Nanobody mutations against a Bacilli minor capsid protein

The nanobody covers a surface of its target, a minor capsid protein from Bacilli, built from strands, neighbouring loops and part of an N-terminal helix. Aromatic and methionine side chains lie there among polar and acidic groups. All structures and outcomes here are computed predictions, untested by experiment.

Target sequence: MDLWERLSDSIDSIQGLPMPCSMGFLDGEDTLCVYSMPGSRTVEEYFDGTKEREMLYEVGFNTKDQEKANKTLWLISNHLDELSTLNSEDESFVFLGIEISETPFVSEQDVQGISTYLLGIKITIHQFKN

Starting nanobody: QVQLVESGGGLVQTGDSLRLSCAASGRTDSLYAMGWFRQAPGKERELVAAIMWDNDEIYYADFAKGRFTISRDNAKNMLYLRMSSLKPEDTAVYYCAAYTRPGTLRRLEENAYWGQGTQVTVSS

The two are predicted to dock like this:
Amino acid sequence: MDLWERLSDSIDSIQGLPMPCSMGFLDGEDTLCVYSMPGSRTVEEYFDGTKEREMLYEVGFNTKDQEKANKTLWLISNHLDELSTLNSEDESFVFLGIEISETPFVSEQDVQGISTYLLGIKITIHQFKN
Amino acid sequence: QVQLVESGGGLVQTGDSLRLSCAASGRTDSLYAMGWFRQAPGKERELVAAIMWDNDEIYYADFAKGRFTISRDNAKNMLYLRMSSLKPEDTAVYYCAAYTRPGTLRRLEENAYWGQGTQVTVSS
């Protein structure tokens, strides 16, 4: 299922991002990425094996520049909140909707002044049986 | 606290297929994700593919799309990488990686448990 990749591509298409938003895990500094979170669930299952699922994601931004991180995550939040389509390229899912489950916030800061900024996302899909 | 052992590497010819295996042991009940990395001589280690341990989500690097398939067997704590249409540029040491939590302030490579690697050599 290519939902994570399609989400990453949608974020990366935003004009004015200070750096690309990659698929993957946060690195030590100057990292902007989107990754899957634990806790996805099946809301409903149909006779043909299609599942309605709620998929959880997080966008993370590690940086020393707090103003940039805040602006970047709100830019991403506003883009995703207005997203009406997100098309699978391998026909593995149909997009039903997206919600911002956690608005931008500071999660932690290290002794070097690198802060972790987070944005929570929930995507509802119909996932097809392989 | 997670131990990883790769197997299945070897010498193959261009166009061949190969399946890598990774056995996970130890505290495997809290796995977040597992993946495959590779490192060619003189190059940095690069992510090949990753799979989420609690759902069906998979990542493939661009060079792996359409040629490689990552899969798992949670009952056996096994991770697999089926590589097809192998090319000389796929020659590398392939590493299994396991993650117990999502992103952190630490480097990506420092957030994983690693196997010792298995050599894949693709001849012309």

Numbering is sequential along each chain. The starting nanobody is the first baseline, and each step mutates the baseline, the best design so far.

1. Thr104 to Asn, in CDR3, is predicted to weaken binding. The threonine's backbone hydrogen-bonds to target Asn62, whereas the variant has no reliable placement. Losing a β-branched side chain may alter the loop's shape in this background.

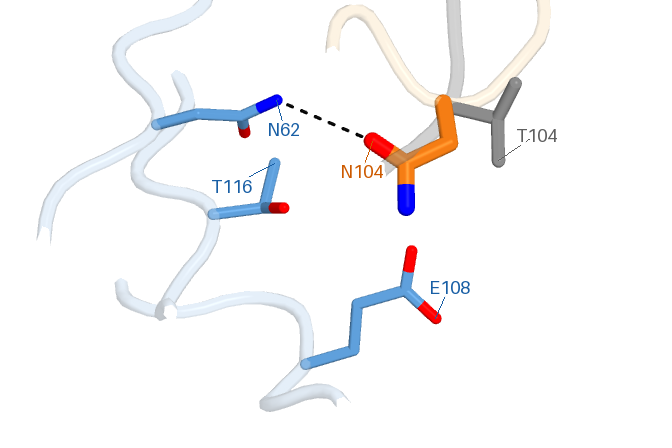
Thr104 to Asn near target Asn62, Glu108 and Thr116, with the old side chain gray, the new one orange and target residues blue. The close-ups each come from a single predicted structure, whose polar contacts are dashed; the description keeps to bonds found in a majority of the models.

2. Asn55 to Asp in CDR2 comes with Tyr99 to Phe, Arg101 to Thr and Leu105 to Phe in CDR3, and predicted affinity falls. In the baseline, Asn55 hydrogen-bonds to target Ser36, Tyr99 touches target Phe25, and Leu105 rests against target Asn62, Glu108, Asp110 and Thr116. Arg101 has no stable partner. The variant's pose is uncertain, and no single mutation can be blamed.

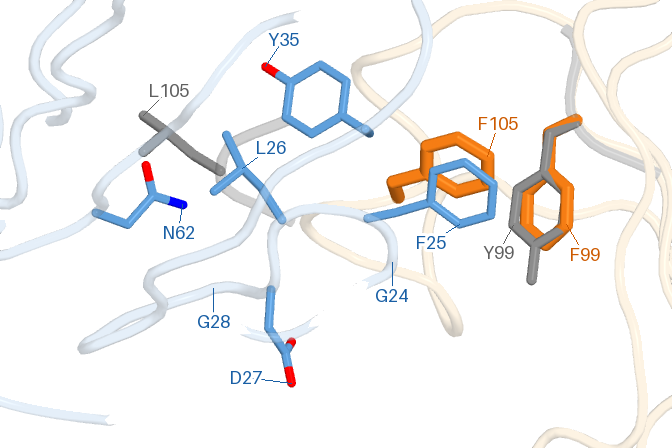
Leu105 to Phe and Tyr99 to Phe, overlaid on the earlier pose, near target Phe25, Tyr35 and Asn62.

3. For Asn55 to Asp with Leu108 to Ala in CDR3, the predicted effect is negative. Leu108 originally bonds through its backbone to target Asp27, and the variant finds no convincing pose. Aspartate may suit position 55 poorly because it removes a hydrogen-bond donor and brings charge beside target Met55.

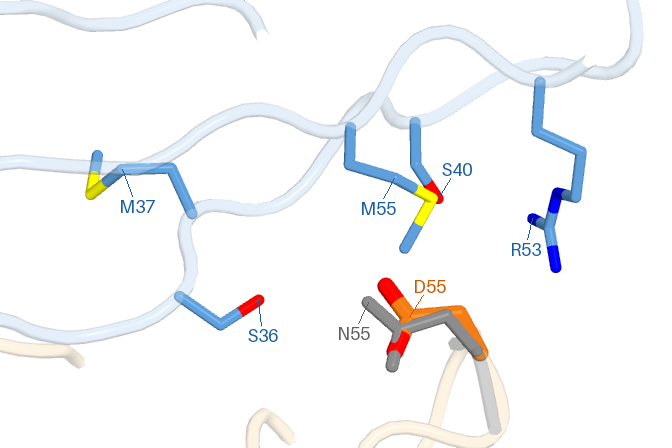
Asn55 to Asp, overlaid on the earlier pose, near target Ser36, Arg53 and Met55.

4. With Leu108 to Met alone, predicted affinity falls. The variant cannot be placed reliably. Methionine could in principle keep the backbone bond to target Asp27, so the contacts leave this unexplained.

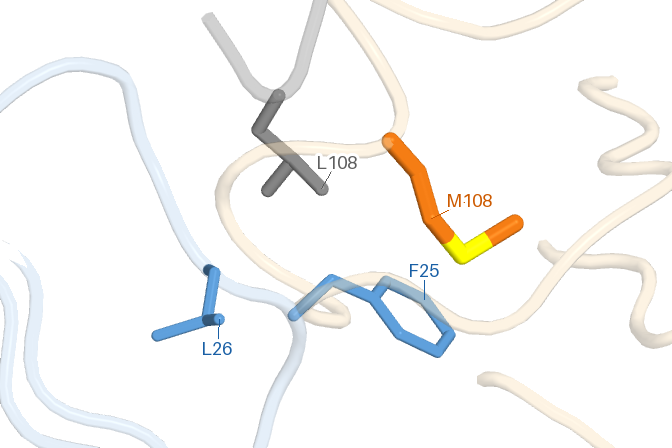
Leu108 to Met, overlaid on the earlier pose, near target Phe25 and Leu26.

5. Asn55 to Tyr with Leu105 to Asn is predicted to weaken binding. One enlarges a compact hydrogen-bonding residue beside target Ser36, and the other makes a nonpolar packing residue polar. Either could matter, but the new contacts are too uncertain to read. The starting design remains the baseline.

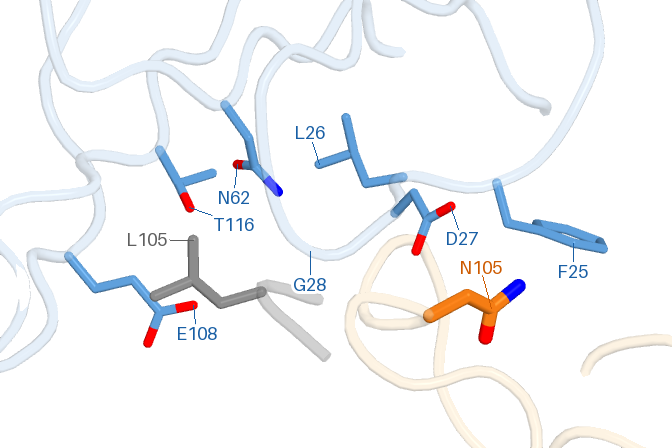
Leu105 to Asn, overlaid on the earlier pose, near target Asn62, Glu108 and Thr116.

6. Tyr59 to Phe in CDR2 joins Leu105 to Phe, and predicted affinity rises sharply. Phe59 keeps the contacts with target Trp4 and Met23, a nonpolar patch that may prefer a ring without a hydroxyl. Phe105 retains only target Glu108 as a packing partner. Framework Leu47 gains target Phe25 as binder Tyr99 loses it, and binder Asp54 gains a bond to the backbone of target Ser40. Both mutations enter the baseline, their separate contributions unknown.

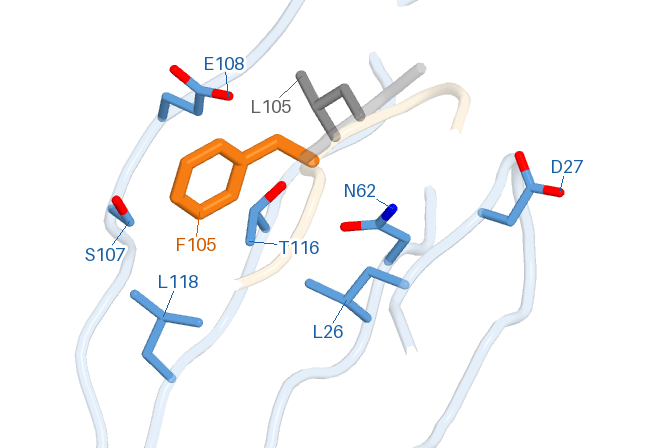
Leu105 to Phe near target Asn62, Glu108 and Thr116.

7. Trp53 to Ala in CDR2, Tyr99 to Leu, Thr104 to Asn and Phe105 to Leu together have a positive predicted effect. Positions 53 and 99 lack stable contacts before and after. Asn104 rests on target Leu26, which threonine only grazed, while Leu105 lies against target Phe25 and Asp27 and pairs backbones with Leu26. Binder Arg107 forms a salt bridge with target Glu108, although framework Lys65 loses one with target Glu5. The rearranged CDR3 contacts may explain the gain. All four mutations carry forward, including the one that is unfavourable alone in step 1.

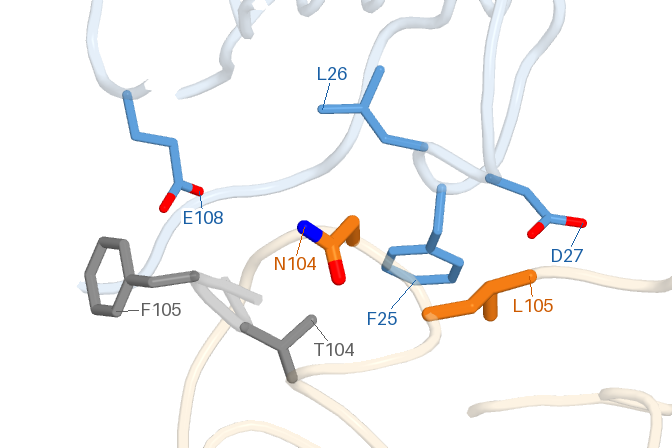
Phe105 to Leu and Thr104 to Asn near target Phe25, Leu26 and Asp27, with the old binder overlaid on the new pose.

8. Tyr32 to Leu in CDR1, with Gly103 to Leu, Asn104 to Gln and Leu105 to Val in CDR3, is predicted to weaken binding greatly. Leu32 keeps target Pro38 but loses Phe25 and the bond to the Ser36 backbone. The pose shifts, with Gln104 reaching target Asn62 and Ser107, and Val105 leaving target Leu26 for the region around Thr116. These new contacts apparently do not compensate.

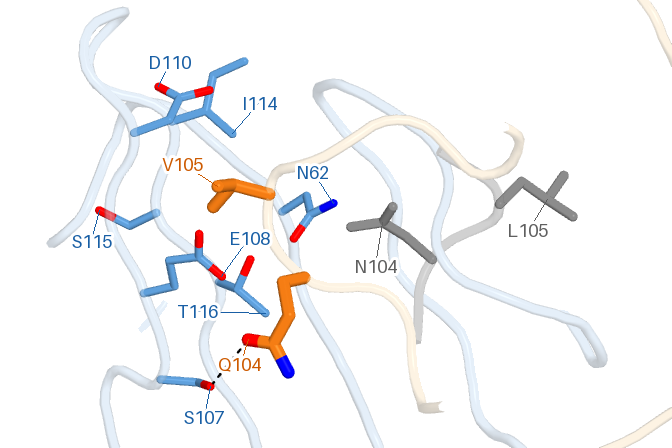
Leu105 to Val and Asn104 to Gln near target Asn62, Glu108 and Thr116, with the old binder overlaid on the new pose.

9. Glu57 to Asp, in CDR2, has a strongly negative predicted effect. Aspartate still touches target Trp4 and bonds to target Tyr57, adding a bond to Ser36. However, packing against target Met1 and Tyr57 and the bond to the Trp4 backbone disappear, and binder Asn55 loses its bond to Ser36. With charge unchanged, glutamate's extra reach seems to matter.

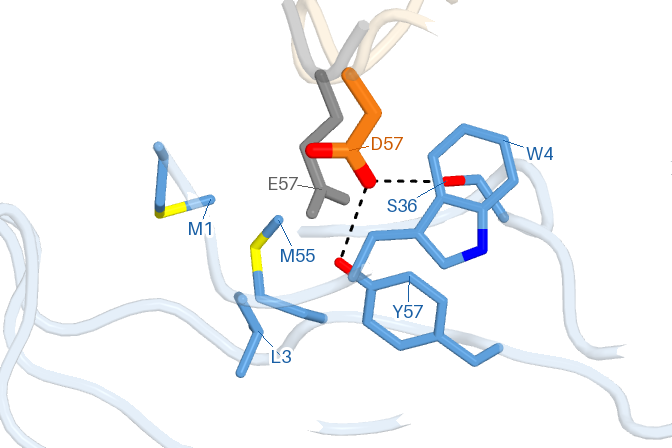
Glu57 to Asp near target Met1, Trp4, Ser36 and Tyr57.

10. With Asn55 to Tyr alone, predicted affinity falls steeply. Tyrosine trades the bond to target Ser36 for wider packing and bonds to the backbones of target Met37 and Leu56. Meanwhile binder Met52 loses target Ser36, and binder Glu57 loses target Met1 and its bond to the Trp4 backbone. The ring probably makes its contacts at its neighbours' expense.

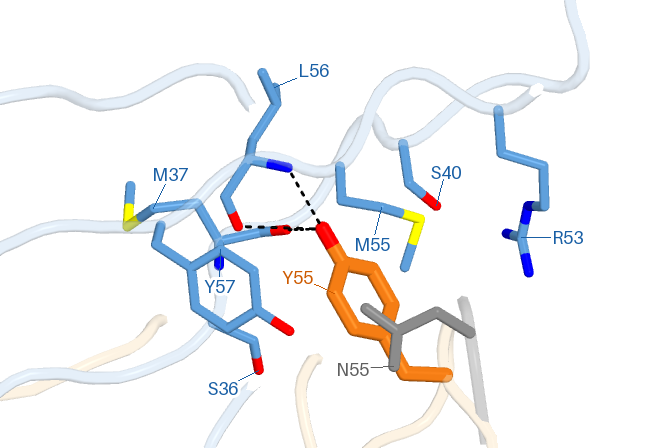
Asn55 to Tyr near target Ser36, Met37, Met55 and Tyr57.

11. Asp54 to Glu in CDR2 and Pro102 to Ile in CDR3 are predicted to weaken binding substantially. Asp54 bonds to the target loop at Gly39 and Ser40, and Pro102 sits against target Tyr35, Met37 and Pro38. No dependable pose emerges for the variant. A longer acid may overshoot its partners, or losing proline may loosen CDR3.

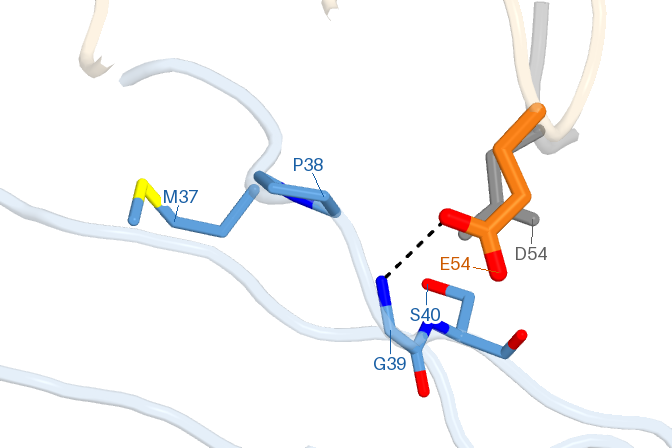
Asp54 to Glu near target Pro38, Gly39 and Ser40.

12. For Asp54 to Asn with Phe59 to Tyr, the predicted effect is negative. Asn54 gives up target Pro38, Gly39 and Ser40 for a backbone bond to target Arg53. Tyr59, like phenylalanine, covers target Trp4, Met23, Gly24 and Phe25. This points tentatively to position 54, where an amide is a poorer hydrogen-bond acceptor than a carboxylate.

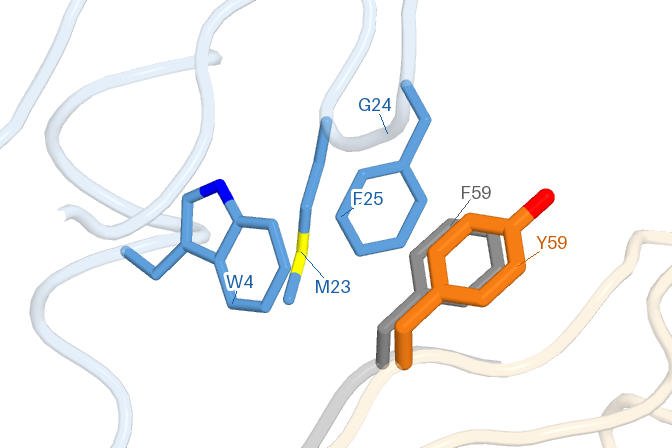
Phe59 to Tyr near target Trp4, Met23, Gly24 and Phe25.

13. Tyr32 to Glu accompanies Met52 to Asn, Glu57 to Phe and Phe59 to Tyr in CDR2, and predicted affinity falls sharply. The mutations remove the ring against target Phe25 and Pro38, the methionine against target Trp4, and the carboxylate bonded to target Tyr57. Several polarity mismatches are plausible, but the variant has no trustworthy placement.

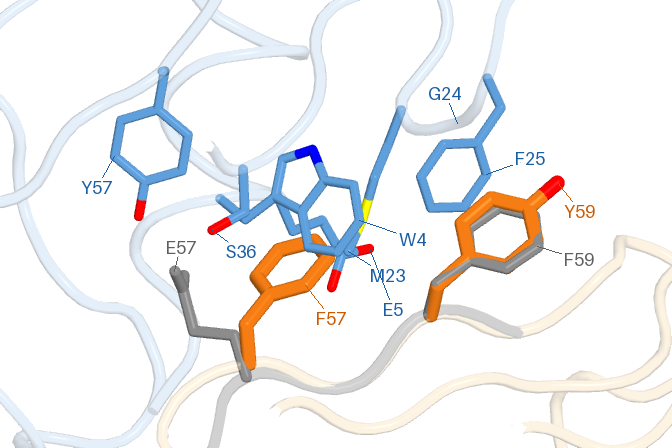
Glu57 to Phe and Phe59 to Tyr, overlaid on the earlier pose, near target Trp4, Phe25 and Tyr57.

14. Leu108 to Met, made on the step 7 baseline, is predicted to strengthen binding. Both side chains touch target Phe25. Binder Gly103 gains a backbone-to-backbone bond with target Leu26, while Asn104 loses its packing there. Flexible methionine may let the loop settle. Unlike in step 4, position 108 already lies against Phe25, which could explain the opposite outcome. Met108 joins the baseline.

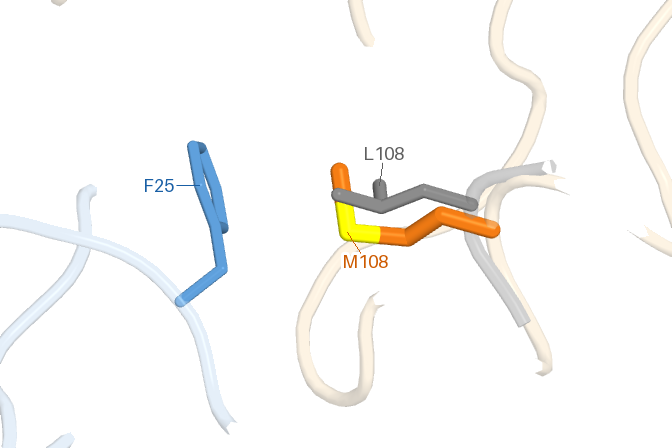
Leu108 to Met beside target Phe25.

15. Tyr32 to Trp has a large negative predicted effect. Tryptophan preserves the packing with target Phe25 and Pro38 and the bond to the Ser36 backbone. However, binder Met52 loses target Trp4, and binder Asp54 loses a bond to target Ser40. The bigger ring may displace CDR2, though these losses only partly explain the drop.

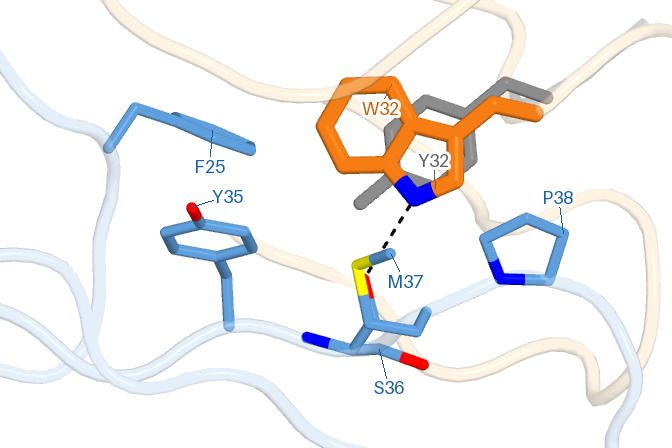
Tyr32 to Trp near target Phe25, Ser36 and Pro38.

16. With Phe59 to Tyr and Gly103 to Asp, predicted affinity falls. Position 59 keeps its partners, but Asp103 brings negative charge near target Glu108, and binder positions 103 and 105 both lose their backbone bonds to target Leu26. Repulsion and lost glycine flexibility are plausible causes, although neither mutation is isolated.

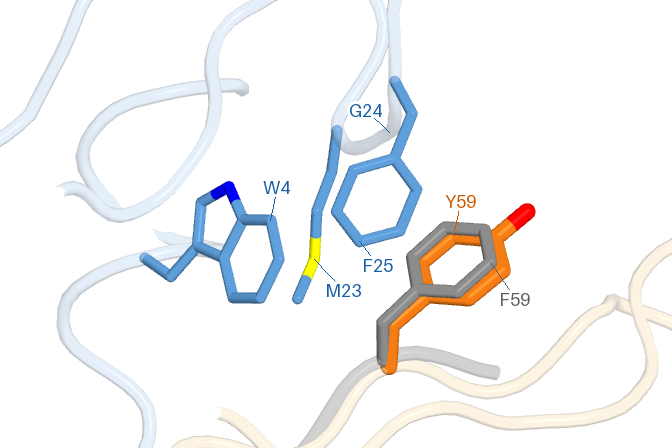
Phe59 to Tyr beside target Trp4, Met23, Gly24 and Phe25.

17. Tyr32 to Phe is predicted to weaken binding greatly. Only the hydroxyl is removed, yet the pose becomes unreliable. Its bond to the backbone of target Ser36 therefore looks like an important anchor.

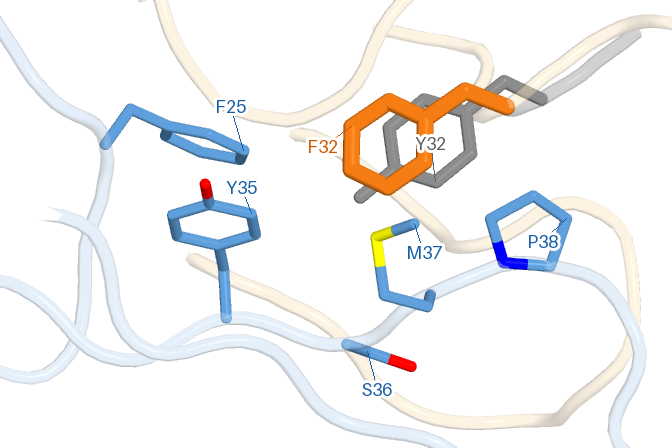
Tyr32 to Phe near target Phe25, Ser36 and Pro38.

18. For Asn55 to Leu with Leu105 to Gln, the predicted effect is strongly negative. Leucine cannot reproduce asparagine's side-chain bond to target Ser36, and polar glutamine may unsettle the CDR3 stretch paired with target Leu26. Without a clear pose, both remain possibilities.

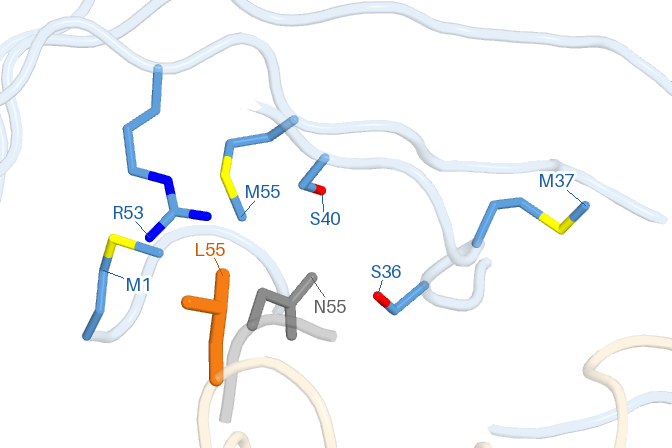
Asn55 to Leu near target Ser36, Ser40 and Met55.

The best design is the step 14 baseline, with far higher predicted affinity than the start. It carries Trp53 to Ala, Tyr59 to Phe, Tyr99 to Leu, Thr104 to Asn and Leu108 to Met.

Final nanobody: QVQLVESGGGLVQTGDSLRLSCAASGRTDSLYAMGWFRQAPGKERELVAAIMADNDEIFYADFAKGRFTISRDNAKNMLYLRMSSLKPEDTAVYYCAALTRPGNLRRMEENAYWGQGTQVTVSS

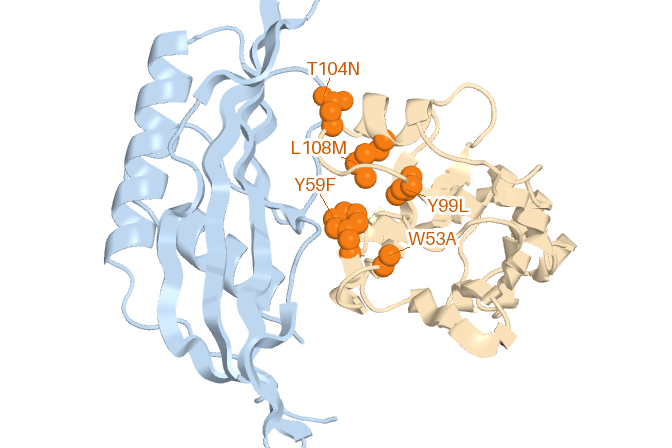
The final complex, with the target pale blue, the binder pale orange and side chains that differ from the start as orange spheres.

The predictions favour a binder that surrounds target Phe25 with aromatic and nonpolar side chains, here Tyr32, Leu47, Phe59 and Met108. Binder Met52 and Phe59 cover target Trp4, and Pro102 covers target Tyr35 and Met37. Target Ser36 appears to want precisely sized polar partners: tyrosine at binder position 32, asparagine at 55 and glutamate at 57. With less certainty, since they are never changed alone, the predictions favour Asp54 against target Gly39 and Ser40, and Gly103 and Leu105 pairing with the target Leu26 backbone. Binder Arg107 supplies a positive charge for target Glu108.

The predictions disfavour enlarging binder positions 32 or 55, removing the Tyr32 hydroxyl, shortening Glu57 and, probably, placing an acid near target Glu108. Extra contacts seem of little use when they displace existing ones, and CDR3 preferences can change with the surrounding sequence.